Target, a bacterial STAS-like domain-containing protein: MITVHLVLPKDSSGIAGYQFGKGIYTEQVEPKYLNKSEELTIVFPDFIERVASSFVQGFFSILIEEIGYEEVKKRVNVKMKNNQLVTLFWDRLY

Starting antibody Fv: VH: QVQLVQSGAEVKKPGASVKVSCKAFGYTSIEDQNHWVRQAPGQGLEWVGWIIPLFGKTNYAQKFQGRVTMTRDTSISTAYMELSRLRSDDTAVYYCARKRFGDDFIDIWGQGTMVTVSS VL: DIQMTQSPSSVSASVGDRVTIACRASESVWIELNWYQQRPGKAPQLLIYAVSTLYSGVPSRFSGSGSGTDFTLTINSLQPEDFATYYCQQNESSDVTFGGGTKLEIK

This is the structural model for those sequences.
Amino acid sequence: MITVHLVLPKDSSGIAGYQFGKGIYTEQVEPKYLNKSEELTIVFPDFIERVASSFVQGFFSILIEEIGYEEVKKRVNVKMKNNQLVTLFWDRLY
Amino acid sequence: QVQLVQSGAEVKKPGASVKVSCKAFGYTSIEDQNHWVRQAPGQGLEWVGWIIPLFGKTNYAQKFQGRVTMTRDTSISTAYMELSRLRSDDTAVYYCARKRFGDDFIDIWGQGTMVTVSS
Amino acid sequence: DIQMTQSPSSVSASVGDRVTIACRASESVWIELNWYQQRPGKAPQLLIYAVSTLYSGVPSRFSGSGSGTDFTLTINSLQPEDFATYYCQQNESSDVTFGGGTKLEIK
């Protein structure tokens, strides 16, 4: 299992943007997640309370291309401020 | 350059069903959300739901749960909305609309399909 | 469901006027707030997304502002083609909702 703690700007409790999400993945996750058959855990800072669909979709765009939507949902665990936000996060991928 | 073209007007009796089609031309992705929004004569916009063609995943407004079914045929870039057990207050123009994967807004709308329910 | 309330329901104004239209959400929608224009007999068209970002090809006389629950669409120097109904729409919750619309009539 690979665990990545995201580093995000502290000036907002919300994140949005396809290219921003994609950039966070390529910069912070991709270099550490080389064996795509392993489970991946993504930890968001507790100050994040809102995530737009554009961010989620950009963030996973490369991984979806490589392993598909179903495998992303299967292998990736997301930790956020609370379980409600985690549920909403996954709803925003689709 | 992207265009959504809907099927023609329908006249139905109460209790019947209607199936409206929405064919996409130009750049579209099966990952995009296909939304359906209706507008009764002289009224505002009312969201019915969406489908993502890639998986056939749907999300329906609570008001339409149990009466609406959204489907797709990705081989012809077409989405469908079927509304059953029609009643007179289902008379409306039904729009299909696209929200691109990666966007937080609907950017393209079809021309609308008038569905009239009368006895 | 997040309820979207628009005011006024209609407004009459003259060419060249500045018009403002309000939209209030029953709970915070953060920046997930869009505006659509619907000309008579036409499908809606995207005008503004993310509160204040003009969609491609939209004239600069349109602007959006607000945050959280309270949002405003402004049309500076109203033109004859701006005769339309305007809808706000939230995308924060999984269920999409629209405001009731504001009909703009040109005197």
């Amino acid at each position: 299992m690979i665990t990545v703690h995201l580093v995000l700007p502290k000036d907002s409790s919300g994140i949005a943007g396809y290219q921003f999400g994609k950039g966070i993945y390529t910069e912070q996750v991709e270099p550490k997640y080389l064996n795509k058959s392993e489970e991946l855990t993504i930890v968001f800072p507790d100050f994040i309370e809102r995530v737009a669909s554009s961010f989620v979709q950009g963030f996973f765009s490369i991984l979806i291309e490589e392993i598909g939507y179903e495998e992303v949902k299967k292998r990736v665990n997301v930790k956020m401020k609370n379980n409600q936000l985690v549920t909403l996060f996954w709803d925003r991928l689709y | 350059q992207v265009q959504l073209v809907q099927s023609g007007a329908e006249v139905k009796k109460p209790g019947a069903s209607v199936k409206v089609s929405c064919k996409a031309f130009g750049y579209t992705s099966i990952e995009d959300q296909n939304h359906w929004v209706r507008q009764a004569p002289g009224q505002g916009l009312e969201w019915v739901g969406w489908i993502i063609p890639l998986f056939g995943k749907t999300n329906y407004a609570q008001k339409f749960q149990g009466r609406v079914t959204m489907t797709r045929d990705t081989s012809i870039s077409t989405a469908y909305m079927e509304l059953s057990r029609l009643r007179s207050d289902d008379t409306a123009v039904y729009y299909c609309a696209r929200k691109r994967f990666g966007d937080d807004f609907i950017d393209i709308w079809g021309q609308g399909t008038m569905v009239t329910v009368s006895s | 469901d997040i309820q979207m309330t628009q005011s006024p329901s209609s407004v009459s104004a003259s060419v060249g006027d500045r018009v403002t239209i309000a939209c209030r959400a029953s709970e915070s929608v953060w920046i997930e707030l869009n505006w659509y224009q619907q000309r008579p007999g036409k499908a809606p068209q995207l005008l503004i997304y993310a509160v204040s970002t003009l969609y491609s090809g939209v004239p600069s006389r349109f602007s959006g502002s607000g945050s959280g629950t309270d949002f405003t669409l402004t049309i500076n120097s109203l033109q004859p083609e701006d005769f339309a109904t305007y809808y706000c729409q939230q995308n924060e919750s999984s269920d999409v909702t629209f405001g009731g619309g504001t009909k703009l009539e040109i005197k």

The site spanned several target helices and loops. VH covered target Tyr69 and Tyr94, with CDR-H3 reaching Tyr18, Ser53, Ser54 and Gln57, while VL met Gly14, Ile15, Arg50, Ala52 and Arg92.

Antibody residues are marked VH or VL and numbered sequentially along each chain. "The template" means the best design at that point. All structures and binding changes here were predicted computationally, not observed.

## Design 1

VH F55L+K57R+D104I with VL N91L was predicted to hurt binding. VH Ile104 still lay against target Ser54 but lacked the aspartate's hydrogen bonds to Ser53 and Ser54, and VH positions 55 and 57 both let go of target Tyr94. New contacts elsewhere apparently did not compensate, though no single edit could be blamed.

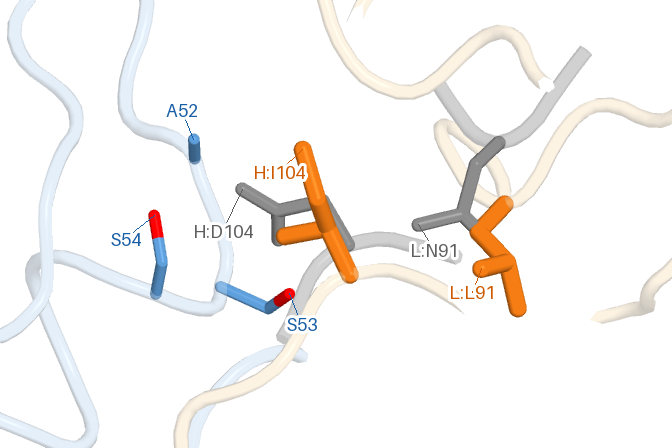
VH D104I and VL N91L near target Ala52, Ser53 and Ser54, with old side chains gray, new ones orange and target residues blue. These views use one predicted model apiece and draw its polar contacts as dashes; the text goes by what most predictions agree on, which may be fewer bonds.

## Design 2

Under VH K57V, predicted affinity went down. VH Lys57 had rested against target Tyr94, whereas valine made no lasting contact. Lysine's long hydrocarbon stem can lie along an aromatic ring, and valine was probably too short to reach.

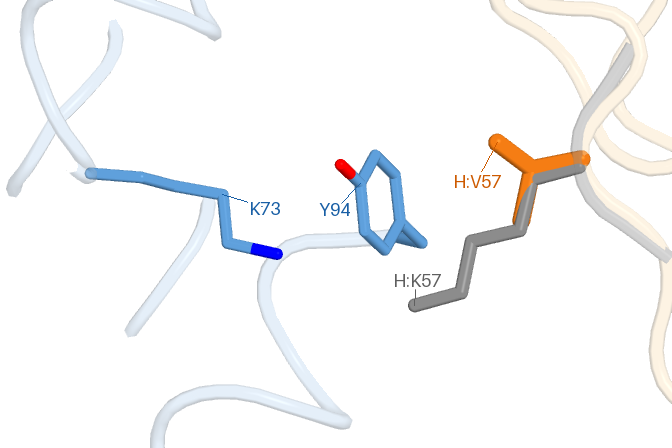
VH K57V with target Lys73 and Tyr94.

## Design 3

The VH F101V variant was modelled as binding less tightly than the template. In CDR-H3, Phe101 had touched target Tyr18, Gln57 and Tyr69. Valine kept only Gln57, suggesting that a small hydrophobic group could not span this surface as the ring had.

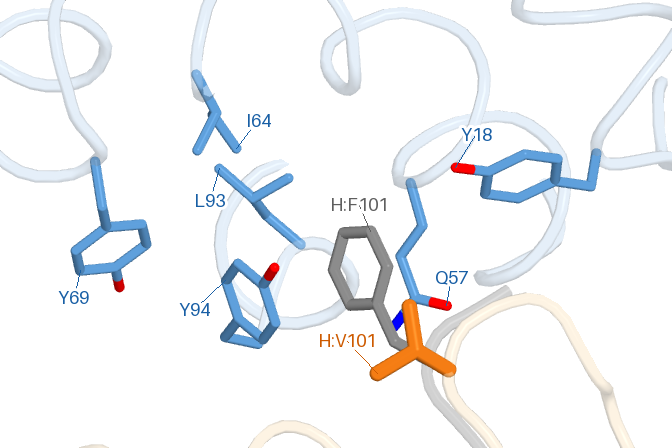
VH F101V with target Tyr18, Gln57 and Tyr69.

## Design 4

Against the template, VH D104E was predicted to make a poorer binder. Glutamate kept the hydrogen bonds to target Ser53 and Ser54 and added one to the Ser53 side chain, but VL Glu92 lost its salt bridge to target Arg92. The extra methylene may have shifted the interface at a cost exceeding the local gain.

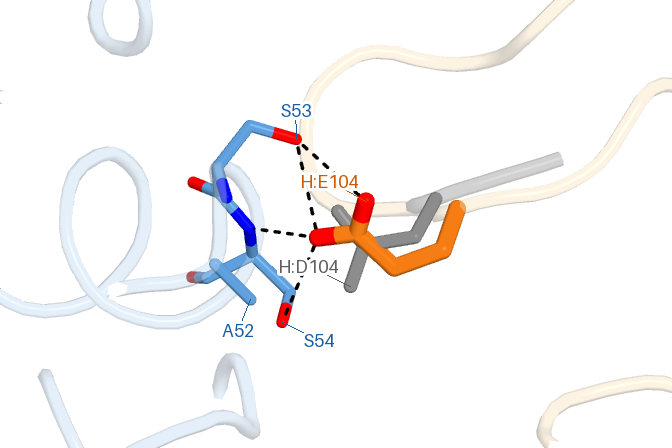
VH D104E with target Ala52, Ser53 and Ser54.

## Design 5

For VH I52L, computed binding was higher, and the edit was carried forward. Both side chains sat against target Tyr94 from CDR-H2, so the contacts did not explain the gain. Leucine branches farther from the backbone and perhaps fitted the ring more comfortably.

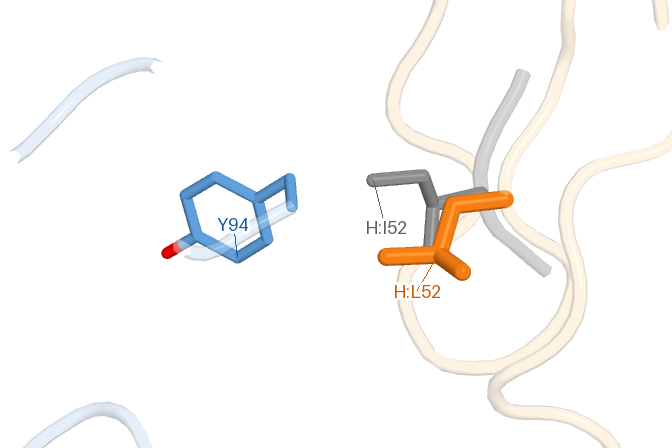
VH I52L with target Tyr94.

## Design 6

Between the template and VL E32L, the better predicted binder was the variant, which became the new template. In CDR-L1, glutamate had only grazed target Ala52, whereas leucine settled against it. A nonpolar side chain plausibly suited alanine's methyl group better than a charge that prefers water.

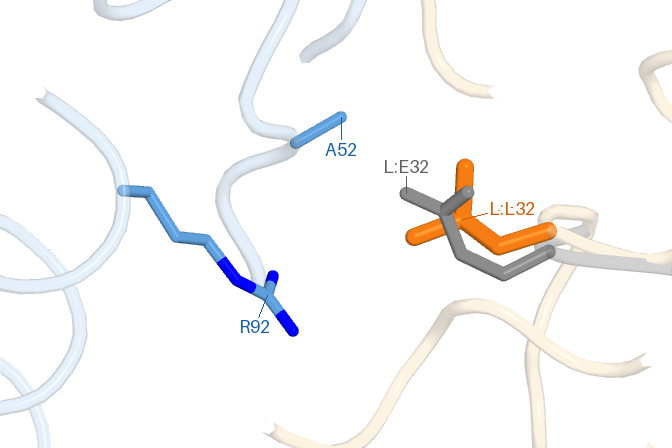
VL E32L with target Ala52 and Arg92.

## Design 7

VH L52F+K57V+G102W+D104S hurt predicted binding badly. In the template, VH Leu52 and Lys57 contacted target Tyr94, while VH Gly102 and Asp104 hydrogen-bonded to target Gln57, Ser53 and Ser54. The variant could not be placed reliably on the target, so its contacts were unknown.

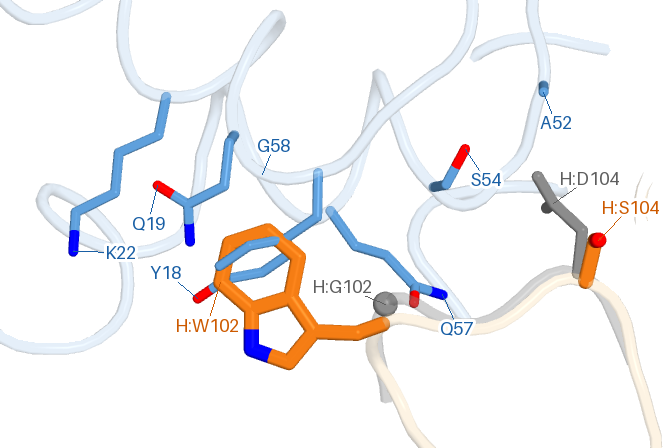
VH G102W+D104S laid onto the template's pose, near target Tyr18, Ser54 and Gln57.

## Design 8

With VL S94H, predicted affinity held about steady, and the edit was not kept. Histidine reached from CDR-L3 to target Asp91, where serine had no stable contact. Touching more of the target was not enough by itself.

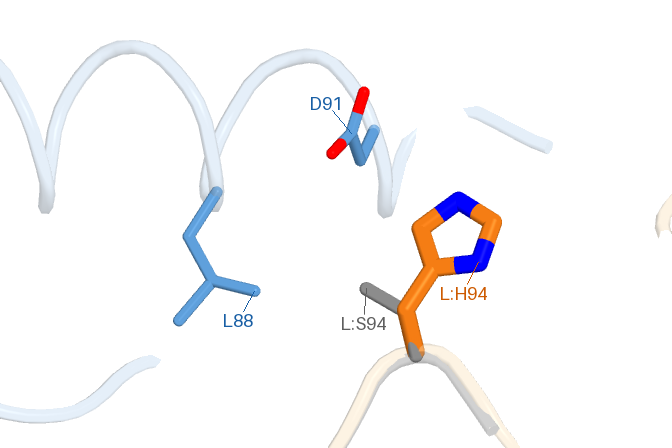
VL S94H with target Leu88 and Asp91.

## Design 9

The VH E31V+L52W+K57Y+D103L variant was computed to bind less tightly than the template. VH Val31 and Tyr57 kept their predecessors' partners, VH Leu103 stayed marginal, and VH Trp52 reached target Tyr69 as well as Tyr94. However, VH Phe55 left target Tyr94 and picked up Glu70. Crowding by the larger rings was one possible cause, but no edit was isolated.

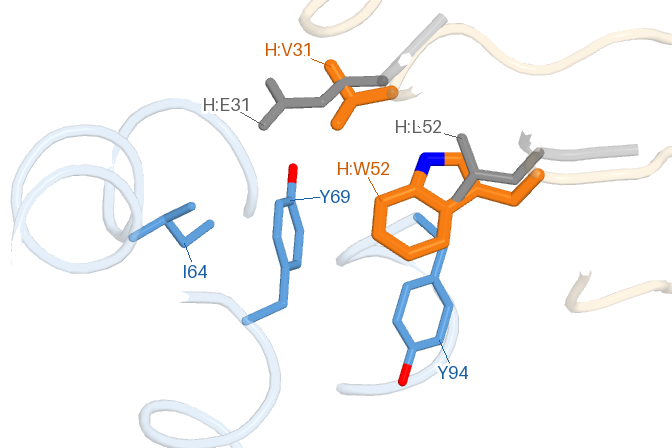
VH E31V+L52W with target Ile64, Tyr69 and Tyr94.

## Design 10

VH E31K was predicted to leave binding essentially unchanged, so the template stayed. Lysine preserved the CDR-H1 contact with target Tyr69 and added a salt bridge to Glu65. Exposed ion pairs often barely repay the cost of shedding water, which may have applied here.

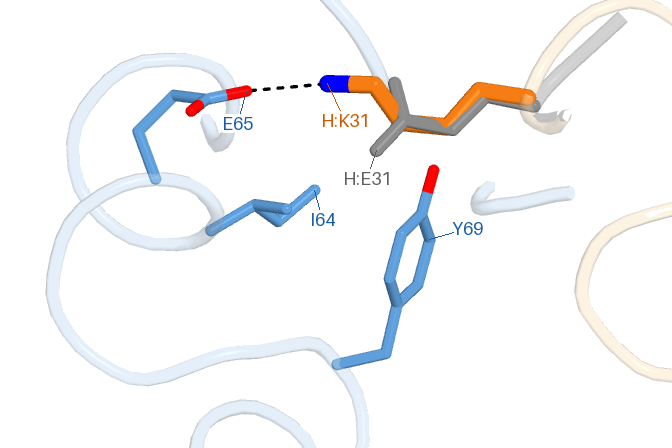
VH E31K with target Ile64, Glu65 and Tyr69.

## Design 11

For VH K57R, modelled binding was steady, and the template was retained. Arginine lay against target Tyr94 as lysine had. Taken with the valine result, this suggested that either long, flexible side chain had the necessary reach.

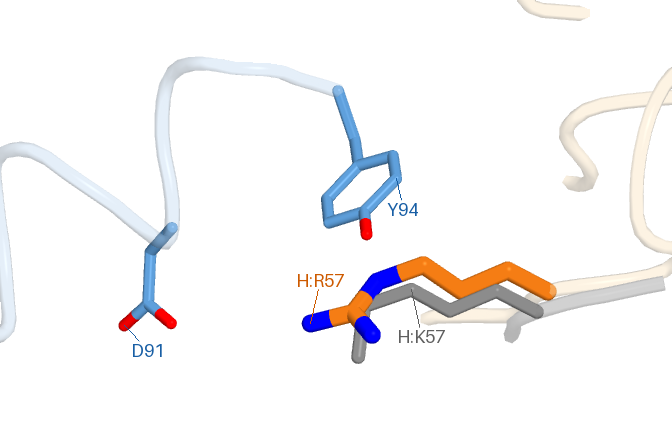
VH K57R with target Asp91 and Tyr94.

## Design 12

Of the template and VH Q33R+F101P+G102N with VL N91F, neither was clearly the better predicted binder, and the edits were dropped. VH Pro101 kept target Gln57 and traded Tyr18 for Tyr94. VH Asn102 picked up target Tyr18 but lost glycine's backbone hydrogen bond to Gln57. VH Arg33 and VL Phe91 added hydrogen bonds with target Asp91 and Arg92, respectively, and CDR-H2 contacts rearranged. These gains may have offset the missing ring at VH position 101.

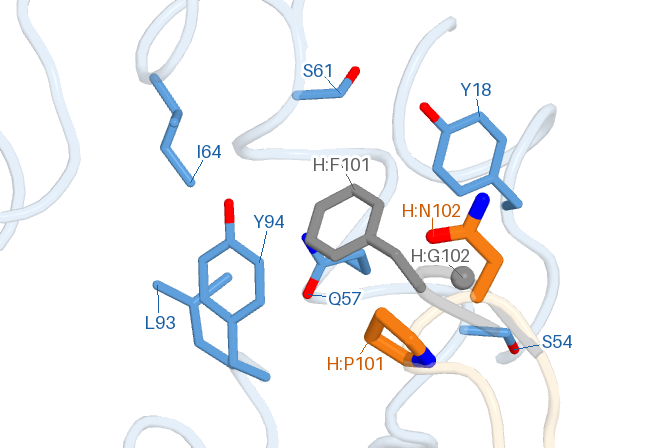
VH F101P+G102N with target Tyr18, Gln57 and Tyr94.

## Design 13

VH F101N was evaluated and greatly weakened predicted binding. Asparagine kept target Gln57 but lost Tyr18. Elsewhere, VH Leu54 moved from target Tyr69 to Tyr94, which VH Lys57 no longer touched. A small polar group probably replaced the ring poorly, and unlike in design 12, no neighbor took over target Tyr18.

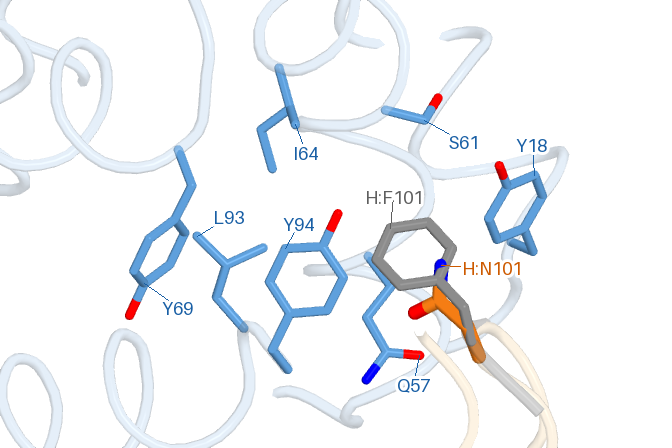
VH F101N with target Tyr18, Gln57, Tyr69 and Tyr94.

## Design 14

Under VL W30N, expected affinity fell sharply. The CDR-L1 tryptophan had covered target Gly14, Ile15, Ala16 and Arg50, while asparagine reached only Gly14. A broad indole can lie across a loop backbone and an arginine side chain, and the contacts gained elsewhere apparently could not replace that.

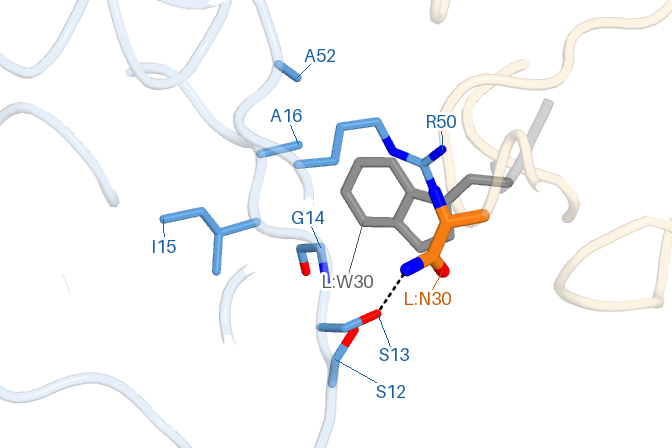
VL W30N with target Gly14, Ile15, Ala16 and Arg50.

## Design 15

The variant combining VH I30T+E31K+K57R with VL D95P was predicted to bind more tightly than the template and replaced it. VH Lys31 and Arg57 kept the contacts with target Tyr69 and Tyr94, while VH position 30 and VL position 95 had no stable contact before or after.

The contacts left the gain unexplained. Since VH E31K and K57R had each been neutral alone, it may have come from the combination or from an indirect effect, such as proline stiffening CDR-L3.

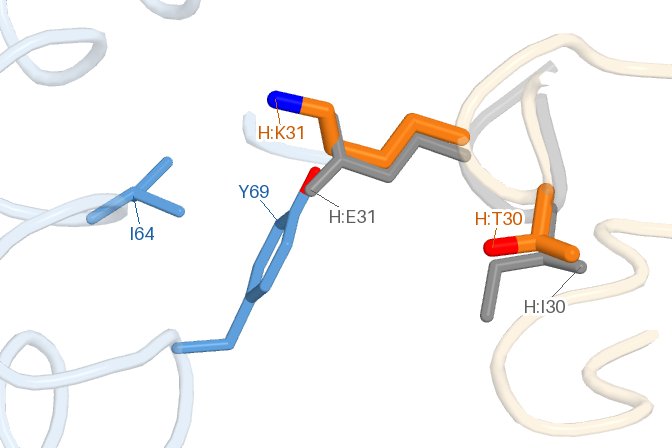
VH I30T+E31K with target Ile64 and Tyr69.

## Design 16

Relative to the template, VH F101V+G102I+D104G with VL E92V was predicted to make a far poorer binder. The edits removed the ring facing target Tyr18, Gln57 and Ile64, along with the carboxylates bonded to Ser54 and Arg50. No trustworthy structure emerged to show what took their place.

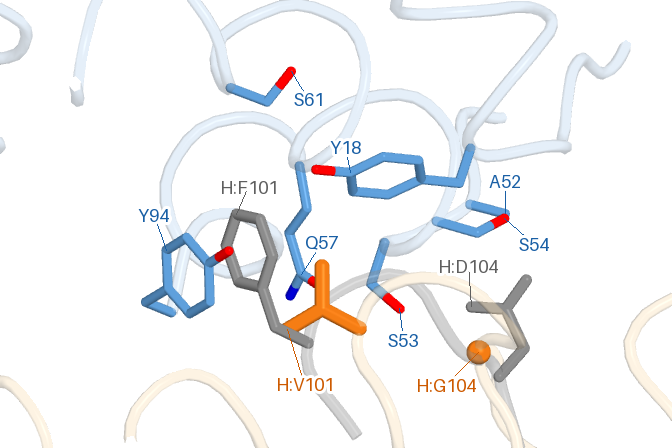
VH F101V+D104G with target Tyr18, Ser54 and Gln57.

## Design 17

For VL T53N, computed binding stayed about level, and the edit was not adopted. Neither residue at this CDR-L2 position made persistent contact with the target, so the polar swap probably had little to affect.

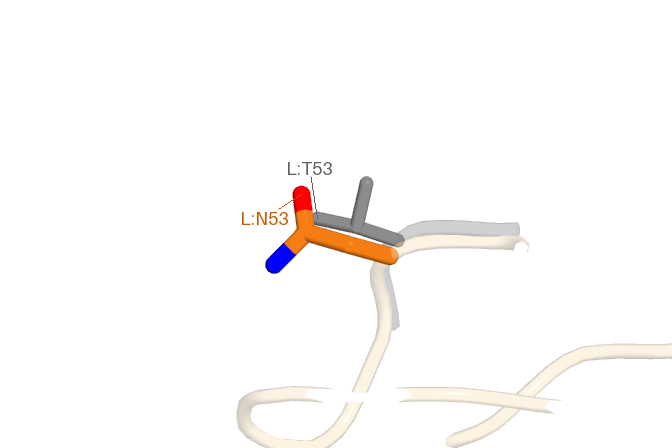
VL T53N, with no target residue close enough to draw.

## Design 18

Between the template and VL Y55H, the prediction favored neither, so the template stood. Tyrosine and histidine both lacked a steady target contact, consistent with CDR-L2 lying outside the interface.

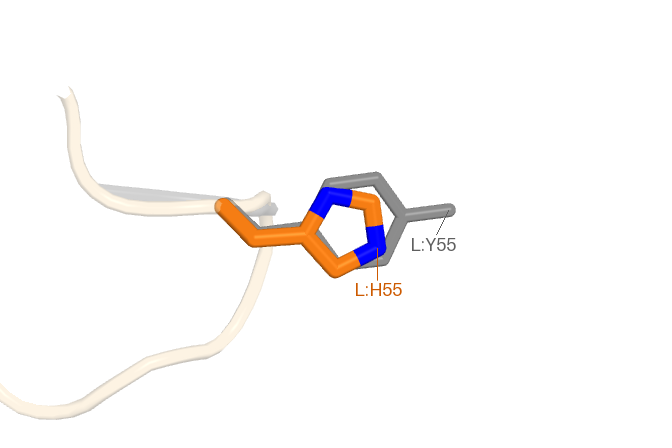
VL Y55H, with no target residue within drawing range.

## The best design and its lessons

The best design came from design 15 and carried VH I30T+E31K+I52L+K57R with VL E32L+D95P. It was predicted to bind far better than the starting Fv, with a confidently modelled interface.

Its sequence: VH: QVQLVQSGAEVKKPGASVKVSCKAFGYTSTKDQNHWVRQAPGQGLEWVGWILPLFGRTNYAQKFQGRVTMTRDTSISTAYMELSRLRSDDTAVYYCARKRFGDDFIDIWGQGTMVTVSS VL: DIQMTQSPSSVSASVGDRVTIACRASESVWILLNWYQQRPGKAPQLLIYAVSTLYSGVPSRFSGSGSGTDFTLTINSLQPEDFATYYCQQNESSPVTFGGGTKLEIK

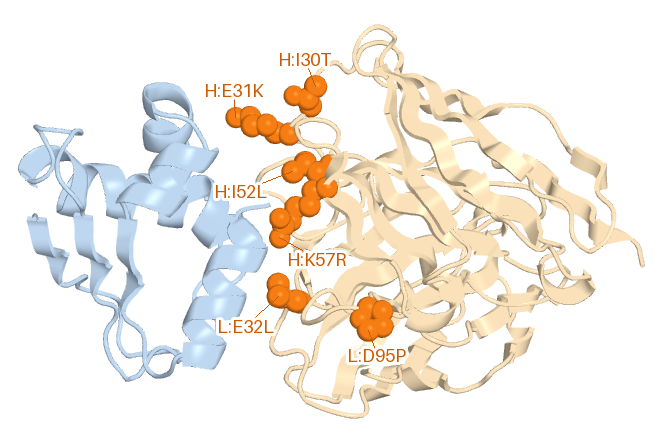
The final complex, with the target pale blue, the antibody pale orange and side chains changed from the start as orange spheres.

The predictions favored two aromatic anchors: VL Trp30 over the target's Gly14 to Ala16 loop and Arg50, and VH Phe101 against target Tyr18, Gln57 and Ile64. They also preferred leucine at VL position 32 beside target Ala52. Target Tyr94 was best met by VH Leu52 and a long lysine or arginine at VH position 57, with VH Phe55 alongside.

Among polar contacts, VH Asp104 at target Ser54 was preferred even to glutamate. The backbone bond from VH Gly102 to target Gln57 and the salt bridge from VL Glu92 to target Arg50 persisted, though neither was tested alone.

The predictions argued against shrinking either anchor on its own or shortening VH position 57. Changing several contact residues in CDR-H3 together never helped, and extra contacts with target Glu65 or Asp91 brought no clear predicted gain by themselves.